Client: An exposed loop glutamate stands out at this site on an M67 family metallopeptidase from Emcibacteraceae. I have the target, possibly just one domain, and a nanobody.

Target: MTLRVPRSCLDQIRAAGQDAYPLEACGLLIGRDGEVMQVVPADNISATPDKAFEVDPQTLIHWQKKLRGTGRCILGSYHSHPDHPAAPSGRDRVRITEDGQLWVILSVTPDGAGEINFFQAQEGDFAPLKVSVF

Starting nanobody: QVQLVESGGGLVQAGGSLRLSCAASGRTGSIIYLGWFRQAPGKERDIVAAINWSSGHTYYADSVKGRFTISRDNAKNTVYLQMNSLKPEDTAVYYCNAFFSHPDRMGLGFSWGQGTQVTVSS

Co-folded model of the target and the binder:
């Protein structure tokens, strides 16, 4: 499956990660099956935001209500890894659901945003997604 | 698909306590968050408390902080809402809500329970 992603959404994720460094940035991906349509930032309410992320539930509920009846939904989340690869960490792996959720991971260093990789939850693990940028 | 069943509502005097339960069934391994919402007559359904299923991180609305406690029993796939120091303005139908992932698509789904009435008399 190839996920369609606007370049502007990638730019916003990169900016969020750079702005939050050395803390983890996080936010939501909004769209429909096969296509990201927008990204929205969320507060990282983790007690250890330099090593983990926790999306503020108020942001989840706000968007659930706003998207009702629009044909769009929350696809999943993005978060950044300060000074670590754009790949699932041990903390990410214990939080994954069985399947379906979009996970987007960005690597960030003092030099700026690096790799950004897309995964879908599948059988309790992270399955890499192919991305088509438009 | 996640099904939710609430219990524990009732009539209580102001200052009293109630404990709500929400049992989850079905694809419980897909649950991301479980929480409680309430709807008073003529108002929208508002969040009360939520818990991240994997991390245990909790969230409370300002109006209930210090009075309500959300907790979970992972073995029973159940969340509880301990409601202390109840006030007449806590009167509402309380709904359990889950956010979960889908097996066939990328978007998050959500489920609501049937609701349980809580009435706090002055």
């Amino acid at each position: 499956m190839t996920l369609r992603v606007p370049r502007s959404c990638l730019d916003q994720i990169r900016a969020a990660g750079q702005d939050a460094y050395p803390l983890e940035a996080c936010g939501l991906l909004i769209g429909r099956d096969g296509e990201v349509m927008q990204v929205v930032p969320a507060d990282n309410i983790s007690a250890t935001p330099d090593k983990a992320f926790e999306v503020d539930p108020q942001t989840l509920i706000h968007w659930q209500k706003k998207l009702r009846g629009t044909g769009r939904c929350i696809l999943g989340s993005y978060h950044s890894h300060p000074d670590h690869p754009a790949a699932p960490s041990g903390r990410d792996r214990v939080r994954i659901t069985e399947d379906g959720q979009l996970w987007v991971i960005l690597s960030v260093t003092p030099d700026g945003a690096g790799e950004i990789n897309f995964f879908q939850a599948q059988e309790g693990d992270f399955a890499p997604l192919k991305v088509s940028v438009f | 698909q996640v099904q939710l069943v609430e219990s524990g509502g009732g009539l209580v005097q102001a200052g009293g306590s109630l404990r709500l339960s929400c049992a989850a069934s079905g694809r419980t391994g897909s649950i991301i968050y479980l929480g409680w919402f309430r709807q008073a007559p003529g108002k929208e359904r508002d969040i009360v408390a939520a818990i991240n299923w994997s991390s245990g991180h909790t969230y409370y609305a300002d109006s209930v902080k210090g009075r309500f406690t959300i907790s979970r029993d992972n073995a029973k796939n159940t969340v509880y809402l301990q409601m202390n120091s109840l006030k007449p303005e806590d009167t509402a139908v309380y709904y359990c809500n889950a956010f979960f992932s889908h097996p066939d698509r990328m978007g998050l789904g959500f489920s609501w329970g049937q609701g349980t009435q809580v009435t706090v008399s002055s």

Consultant: That is the target's Glu54. Structures and binding changes here are computed, not measured, reflecting how a prediction model rates each variant's interface.

Client: What happens with the nanobody's Tyr33 to Val, Tyr59 to Gln, Ser101 to Ile and Pro103 to Asn?

Consultant: Predicted affinity is far lower, with no reliable pose. Val and Ile cannot make the side-chain hydrogen bonds that Tyr33 and Ser101 offer target Glu54 and Thr97, which may contribute.

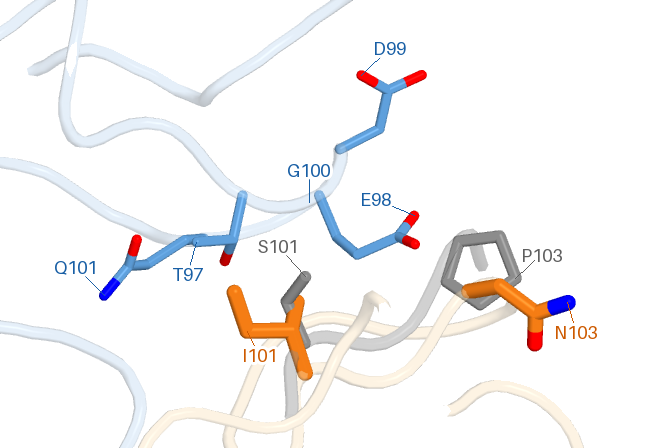
Ser101 to Ile and Pro103 to Asn near target Thr97 and Asp99, with old side chains gray, new ones orange and target residues blue. Each close-up shows one of several predicted models, with close polar atoms joined by dashes; the description keeps to bonds found in a majority of the models.

Client: And Ile32 to Val, Ser54 to Pro, Asn97 to Asp and Met106 to Phe?

Consultant: This scores far below the start, and its placement is uncertain. Flexible Met106 nestles among target Leu3, Leu75 and Leu102, where a rigid ring might fit poorly, but any of these substitutions could be responsible.

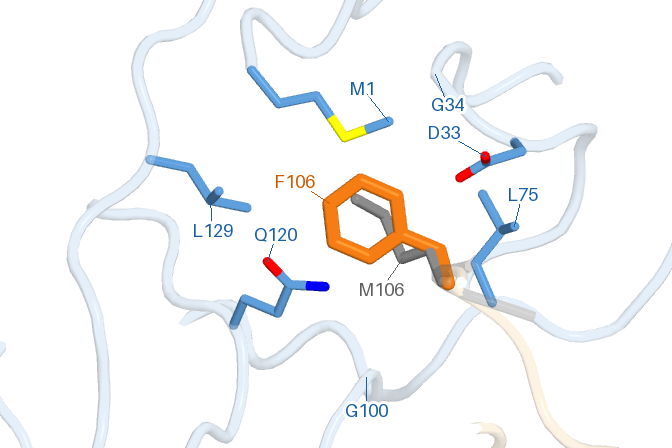
Met106 to Phe near target Leu75, Gln120 and Leu129.

Client: What about Gly29 to Gln, Tyr59 to Leu, Phe99 to Asn and Gly107 to Phe?

Consultant: Binding is much less likely, by the model. The step removes rings lying against target Pro57, Leu60 and Ile61, but no dependable structure shows what replaces those contacts.

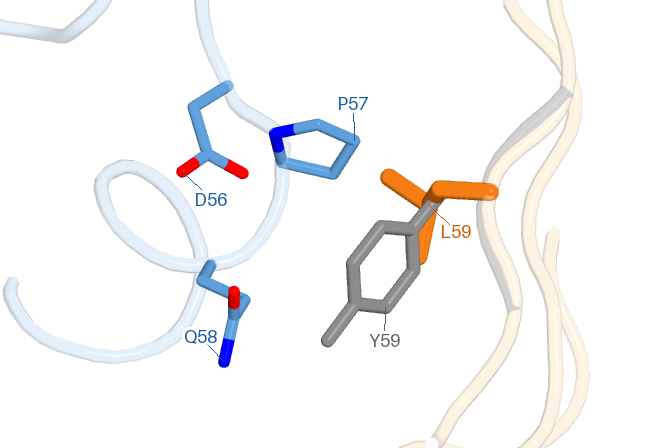
Tyr59 to Leu, overlaid on the earlier pose, near target Pro57 and Gln58.

Client: Ser30 to Thr, Ser55 to Arg and Gly107 to Ile?

Consultant: These are expected to hurt badly, so the start remains the working design. Ser55 originally hydrogen-bonds to target Glu54, and Gly107 grazes the target's Cys73–Leu75 strand. Added bulk could crowd either spot, though the new pose is unresolved.

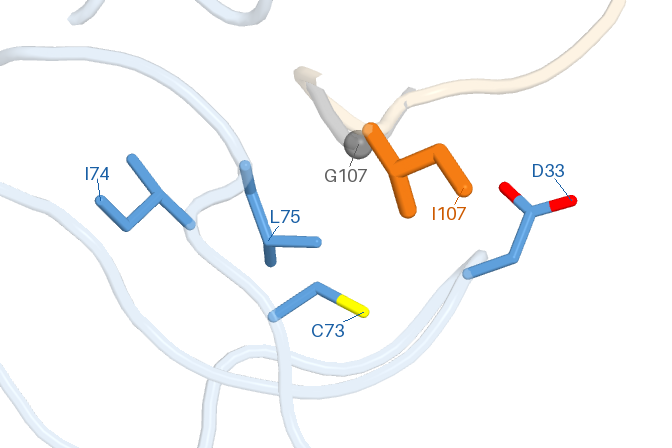
Gly107 to Ile beside target Cys73, Ile74 and Leu75.

Client: How do His57 to Phe and Tyr59 to Val fare?

Consultant: They score above the start and carry forward. Phe57 gives up histidine's hydrogen bond to the target's Ile45 backbone but covers Ile45, Ser46 and Glu54. Val59 loses the bond to target Gln58 while touching Ile45 and Pro57. Greasier side chains may suit this patch.

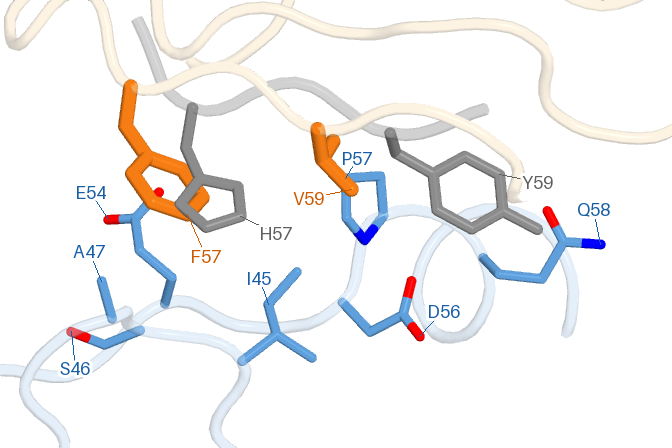
His57 to Phe and Tyr59 to Val near target Ile45, Glu54 and Pro57.

Client: Then Ser55 to Ile, Ser101 to Thr, Asp104 to Gly and Leu108 to Ile?

Consultant: The variant is predicted to bind more tightly and becomes the working design. Ile55 still meets target Arg95, Thr101 keeps the hydrogen bond to target Thr97, and Ile108 keeps the backbone pairing with target Ile74. Position 104 has no lasting contact either way. Such similar contacts leave the gain largely unexplained.

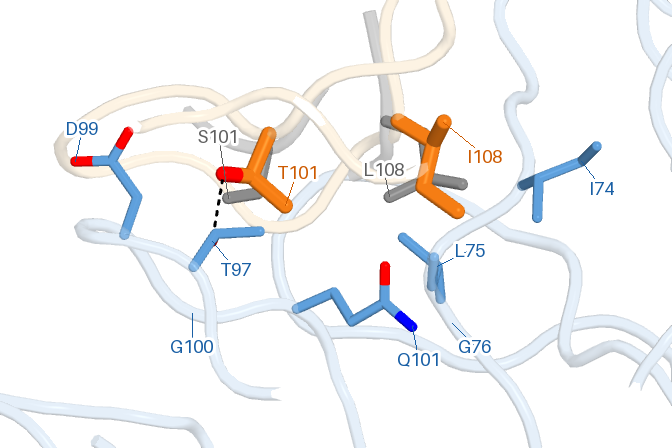
Ser101 to Thr and Leu108 to Ile near target Ile74, Thr97 and Gln101.

Client: What of Thr101 to His with Ile108 to Met?

Consultant: Predicted affinity is lower. Met108 preserves the backbone pairing, but His101 loses the bond to target Thr97, and the binder's Arg27 and Gly29 lose links to target Asp99 and Glu98. The larger ring may unsettle that loop contact.

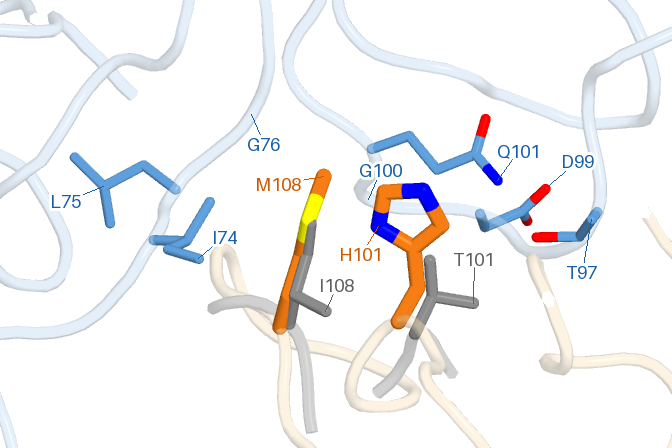
Thr101 to His and Ile108 to Met near target Ile74, Thr97 and Gln101.

Client: And Thr101 to Gln with Met106 to Tyr?

Consultant: That pair scores below the working design. Tyr106 reaches more of the target than methionine does, yet the same links to target Thr97, Glu98 and Asp99 disappear. Together, these steps suggest that position 101 prefers a small hydroxyl side chain.

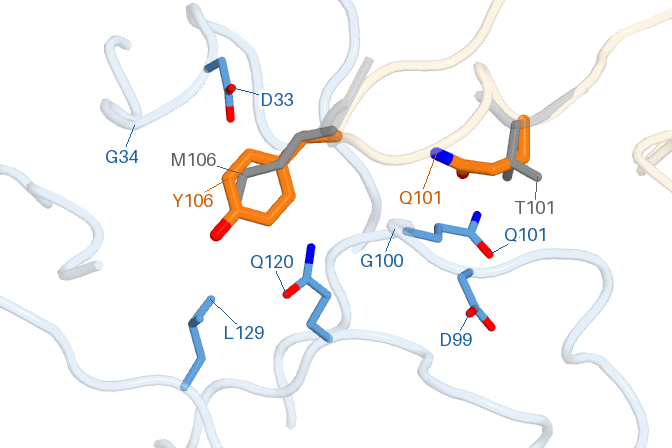
Met106 to Tyr and Thr101 to Gln near target Asp33, Gln101 and Gln120.

Client: Ser30 to Gly, Val59 to Tyr and Phe100 to Val?

Consultant: This step is expected to help, and all three are kept. Restored Tyr59 again hydrogen-bonds to target Gln58, while positions 30 and 100 hardly engage the target. That hints that the earlier gain owes more to Phe57 than Val59, though neither is isolated.

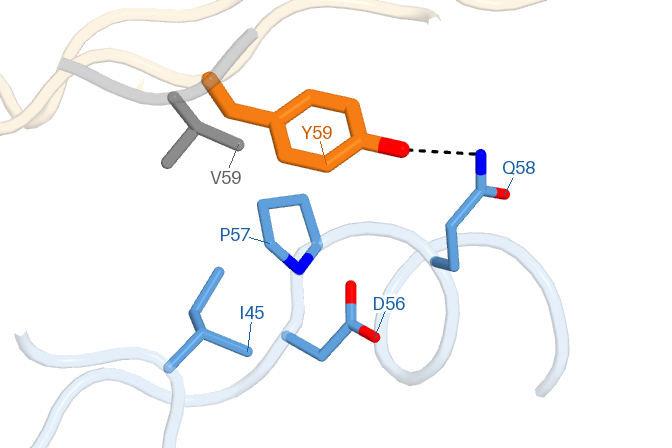
Val59 to Tyr near target Ile45, Pro57 and Gln58.

Client: How about Gly29 to Ser and Gly107 to Met?

Consultant: The variant is predicted to bind far more weakly. The glycines form backbone-to-backbone hydrogen bonds with target Glu98 and Gly100, respectively, and both pairings vanish. Ser29 bonds to Glu98 differently and Met107 touches target Cys73, apparently poor compensation for glycine's close approach.

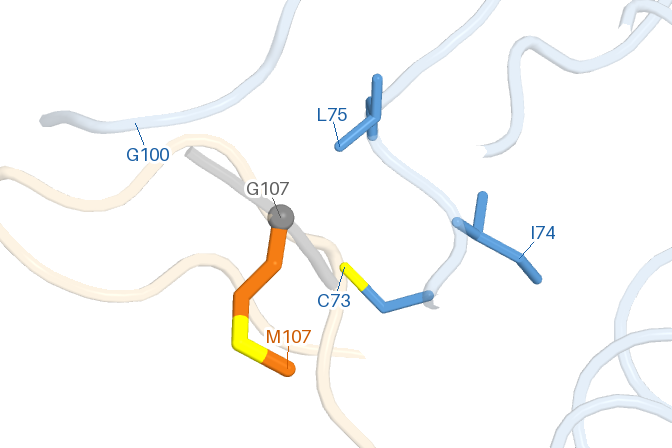
Gly107 to Met near target Cys73 and Gly100.

Client: Tyr33 to Lys and Phe110 to Tyr?

Consultant: They score far below the working design, without a trustworthy pose. Tyr33 both bonds to target Glu54 and rests against Leu60, a dual role lysine may not fill. A new hydroxyl at 110, near target Ile61, could also cost something.

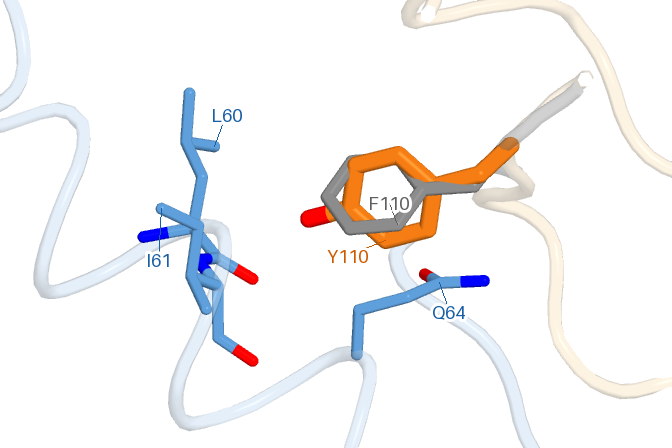
Phe110 to Tyr, overlaid on the earlier pose, near target Ile61 and Gln64.

Client: What follows from Phe57 to Tyr, Gly107 to Ala and Ile108 to Pro?

Consultant: By the model, binding is far less likely, and the arrangement is unclear. Proline lacks an amide hydrogen, so it could break the backbone pairing with target Ile74, while alanine may disturb the one with target Gly100.

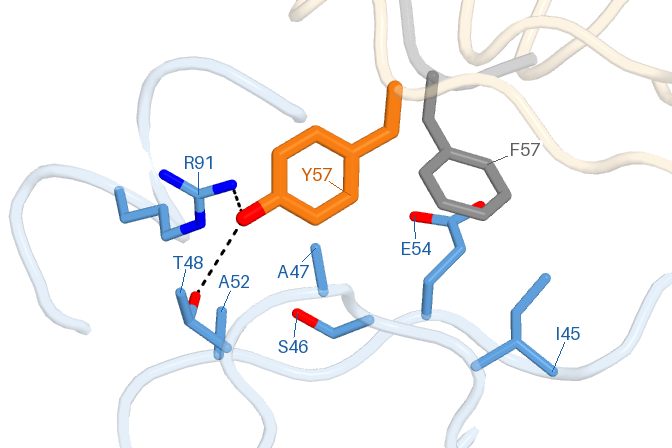
Phe57 to Tyr near target Ile45, Ser46 and Glu54.

Client: And Ile32 to Gly, Tyr33 to Phe and Asn52 to Arg?

Consultant: Predicted affinity is much lower. Arg52 replaces a hydrogen bond to target Glu54 with a salt bridge, but sits near the target's positively charged Arg95. Phe33 lacks the hydroxyl that bonds to Glu54. Repulsion and that lost bond plausibly outweigh the bridge.

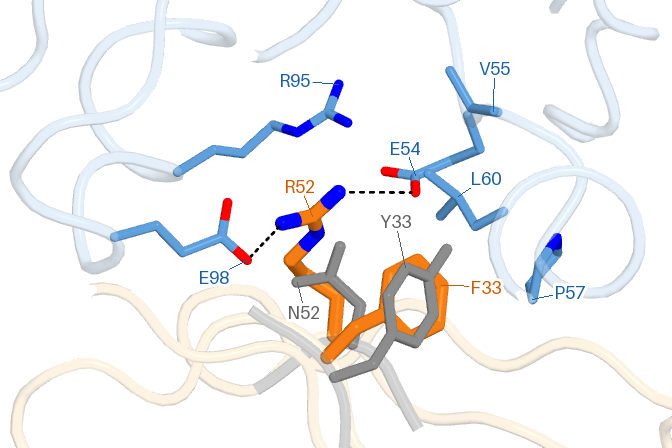
Asn52 to Arg and Tyr33 to Phe near target Glu54, Pro57 and Arg95.

Client: Ser54 to Ala and Phe99 to Val?

Consultant: Tighter binding is predicted, so both join the working design. The binder's Ala54 settles against target Arg95, which serine only brushes. Val99 gives up phenylalanine's contacts with target Leu60 and Ile74, so that ring seems dispensable here.

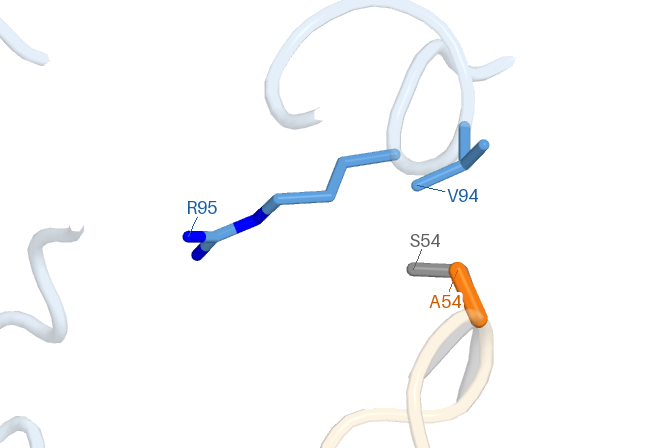
Ser54 to Ala beside target Val94 and Arg95.

Client: What about Ile31 to Leu and Ile55 to Leu?

Consultant: They are expected to hurt and are not kept. Position 31 still skims target Thr97, and Leu55 touches target Val94 as well as Arg95. Elsewhere, the binder's Tyr33 and Ile47 lose packing against target Glu54 and Ile61, perhaps through a small shift in fit.

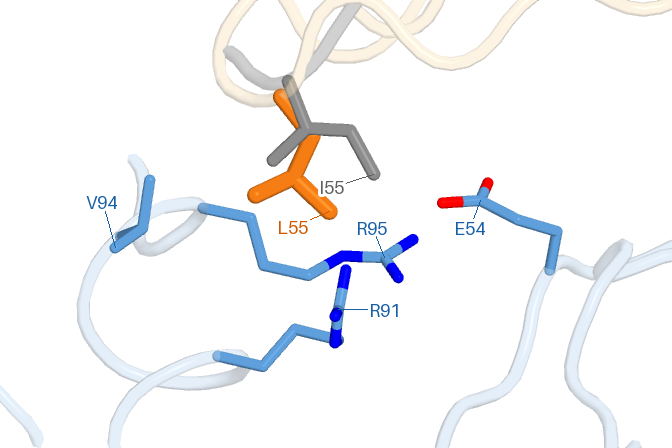
Ile55 to Leu near target Val94 and Arg95.

Client: Which design comes out best?

Consultant: The one from the Ala54 and Val99 step, which scores far above the start with a confidently modelled interface. It also carries Gly30, Ile55, Phe57, Val100, Thr101, Gly104 and Ile108.

Final nanobody: QVQLVESGGGLVQAGGSLRLSCAASGRTGGIIYLGWFRQAPGKERDIVAAINWAIGFTYYADSVKGRFTISRDNAKNTVYLQMNSLKPEDTAVYYCNAVVTHPGRMGIGFSWGQGTQVTVSS

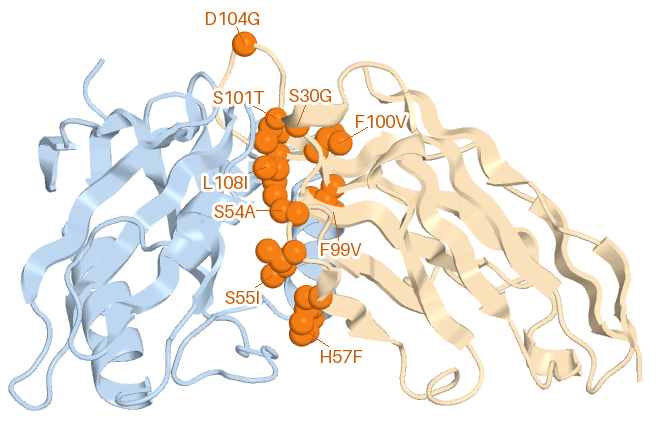
The final complex, with the target pale blue, the binder pale orange and side chains differing from the start as orange spheres.

Client: So what does this target want from a binder?

Consultant: The predictions favor neutral hydrogen-bond donors, Tyr33 and Asn52, around target Glu54, and Tyr59 reaching target Gln58. They favor nonpolar Ala54 and Ile55 against target Arg95, Phe57 against target Ile45, and Met106 among the target's leucines. The binder's Phe37, Ile47 and Phe110 cover target Ile61, while its Arg27 and Glu44 pair with target Asp99 and Lys65.

Close backbone pairing also appears important, through the binder's Gly29, Gly107 and Ile108, alongside a small hydroxyl side chain at 101. The predictions discourage replacing those glycines or Tyr33, enlarging position 101 beyond threonine, or placing proline at 108 or arginine at 52. Because the substitutions all come in groups, each preference remains an inference.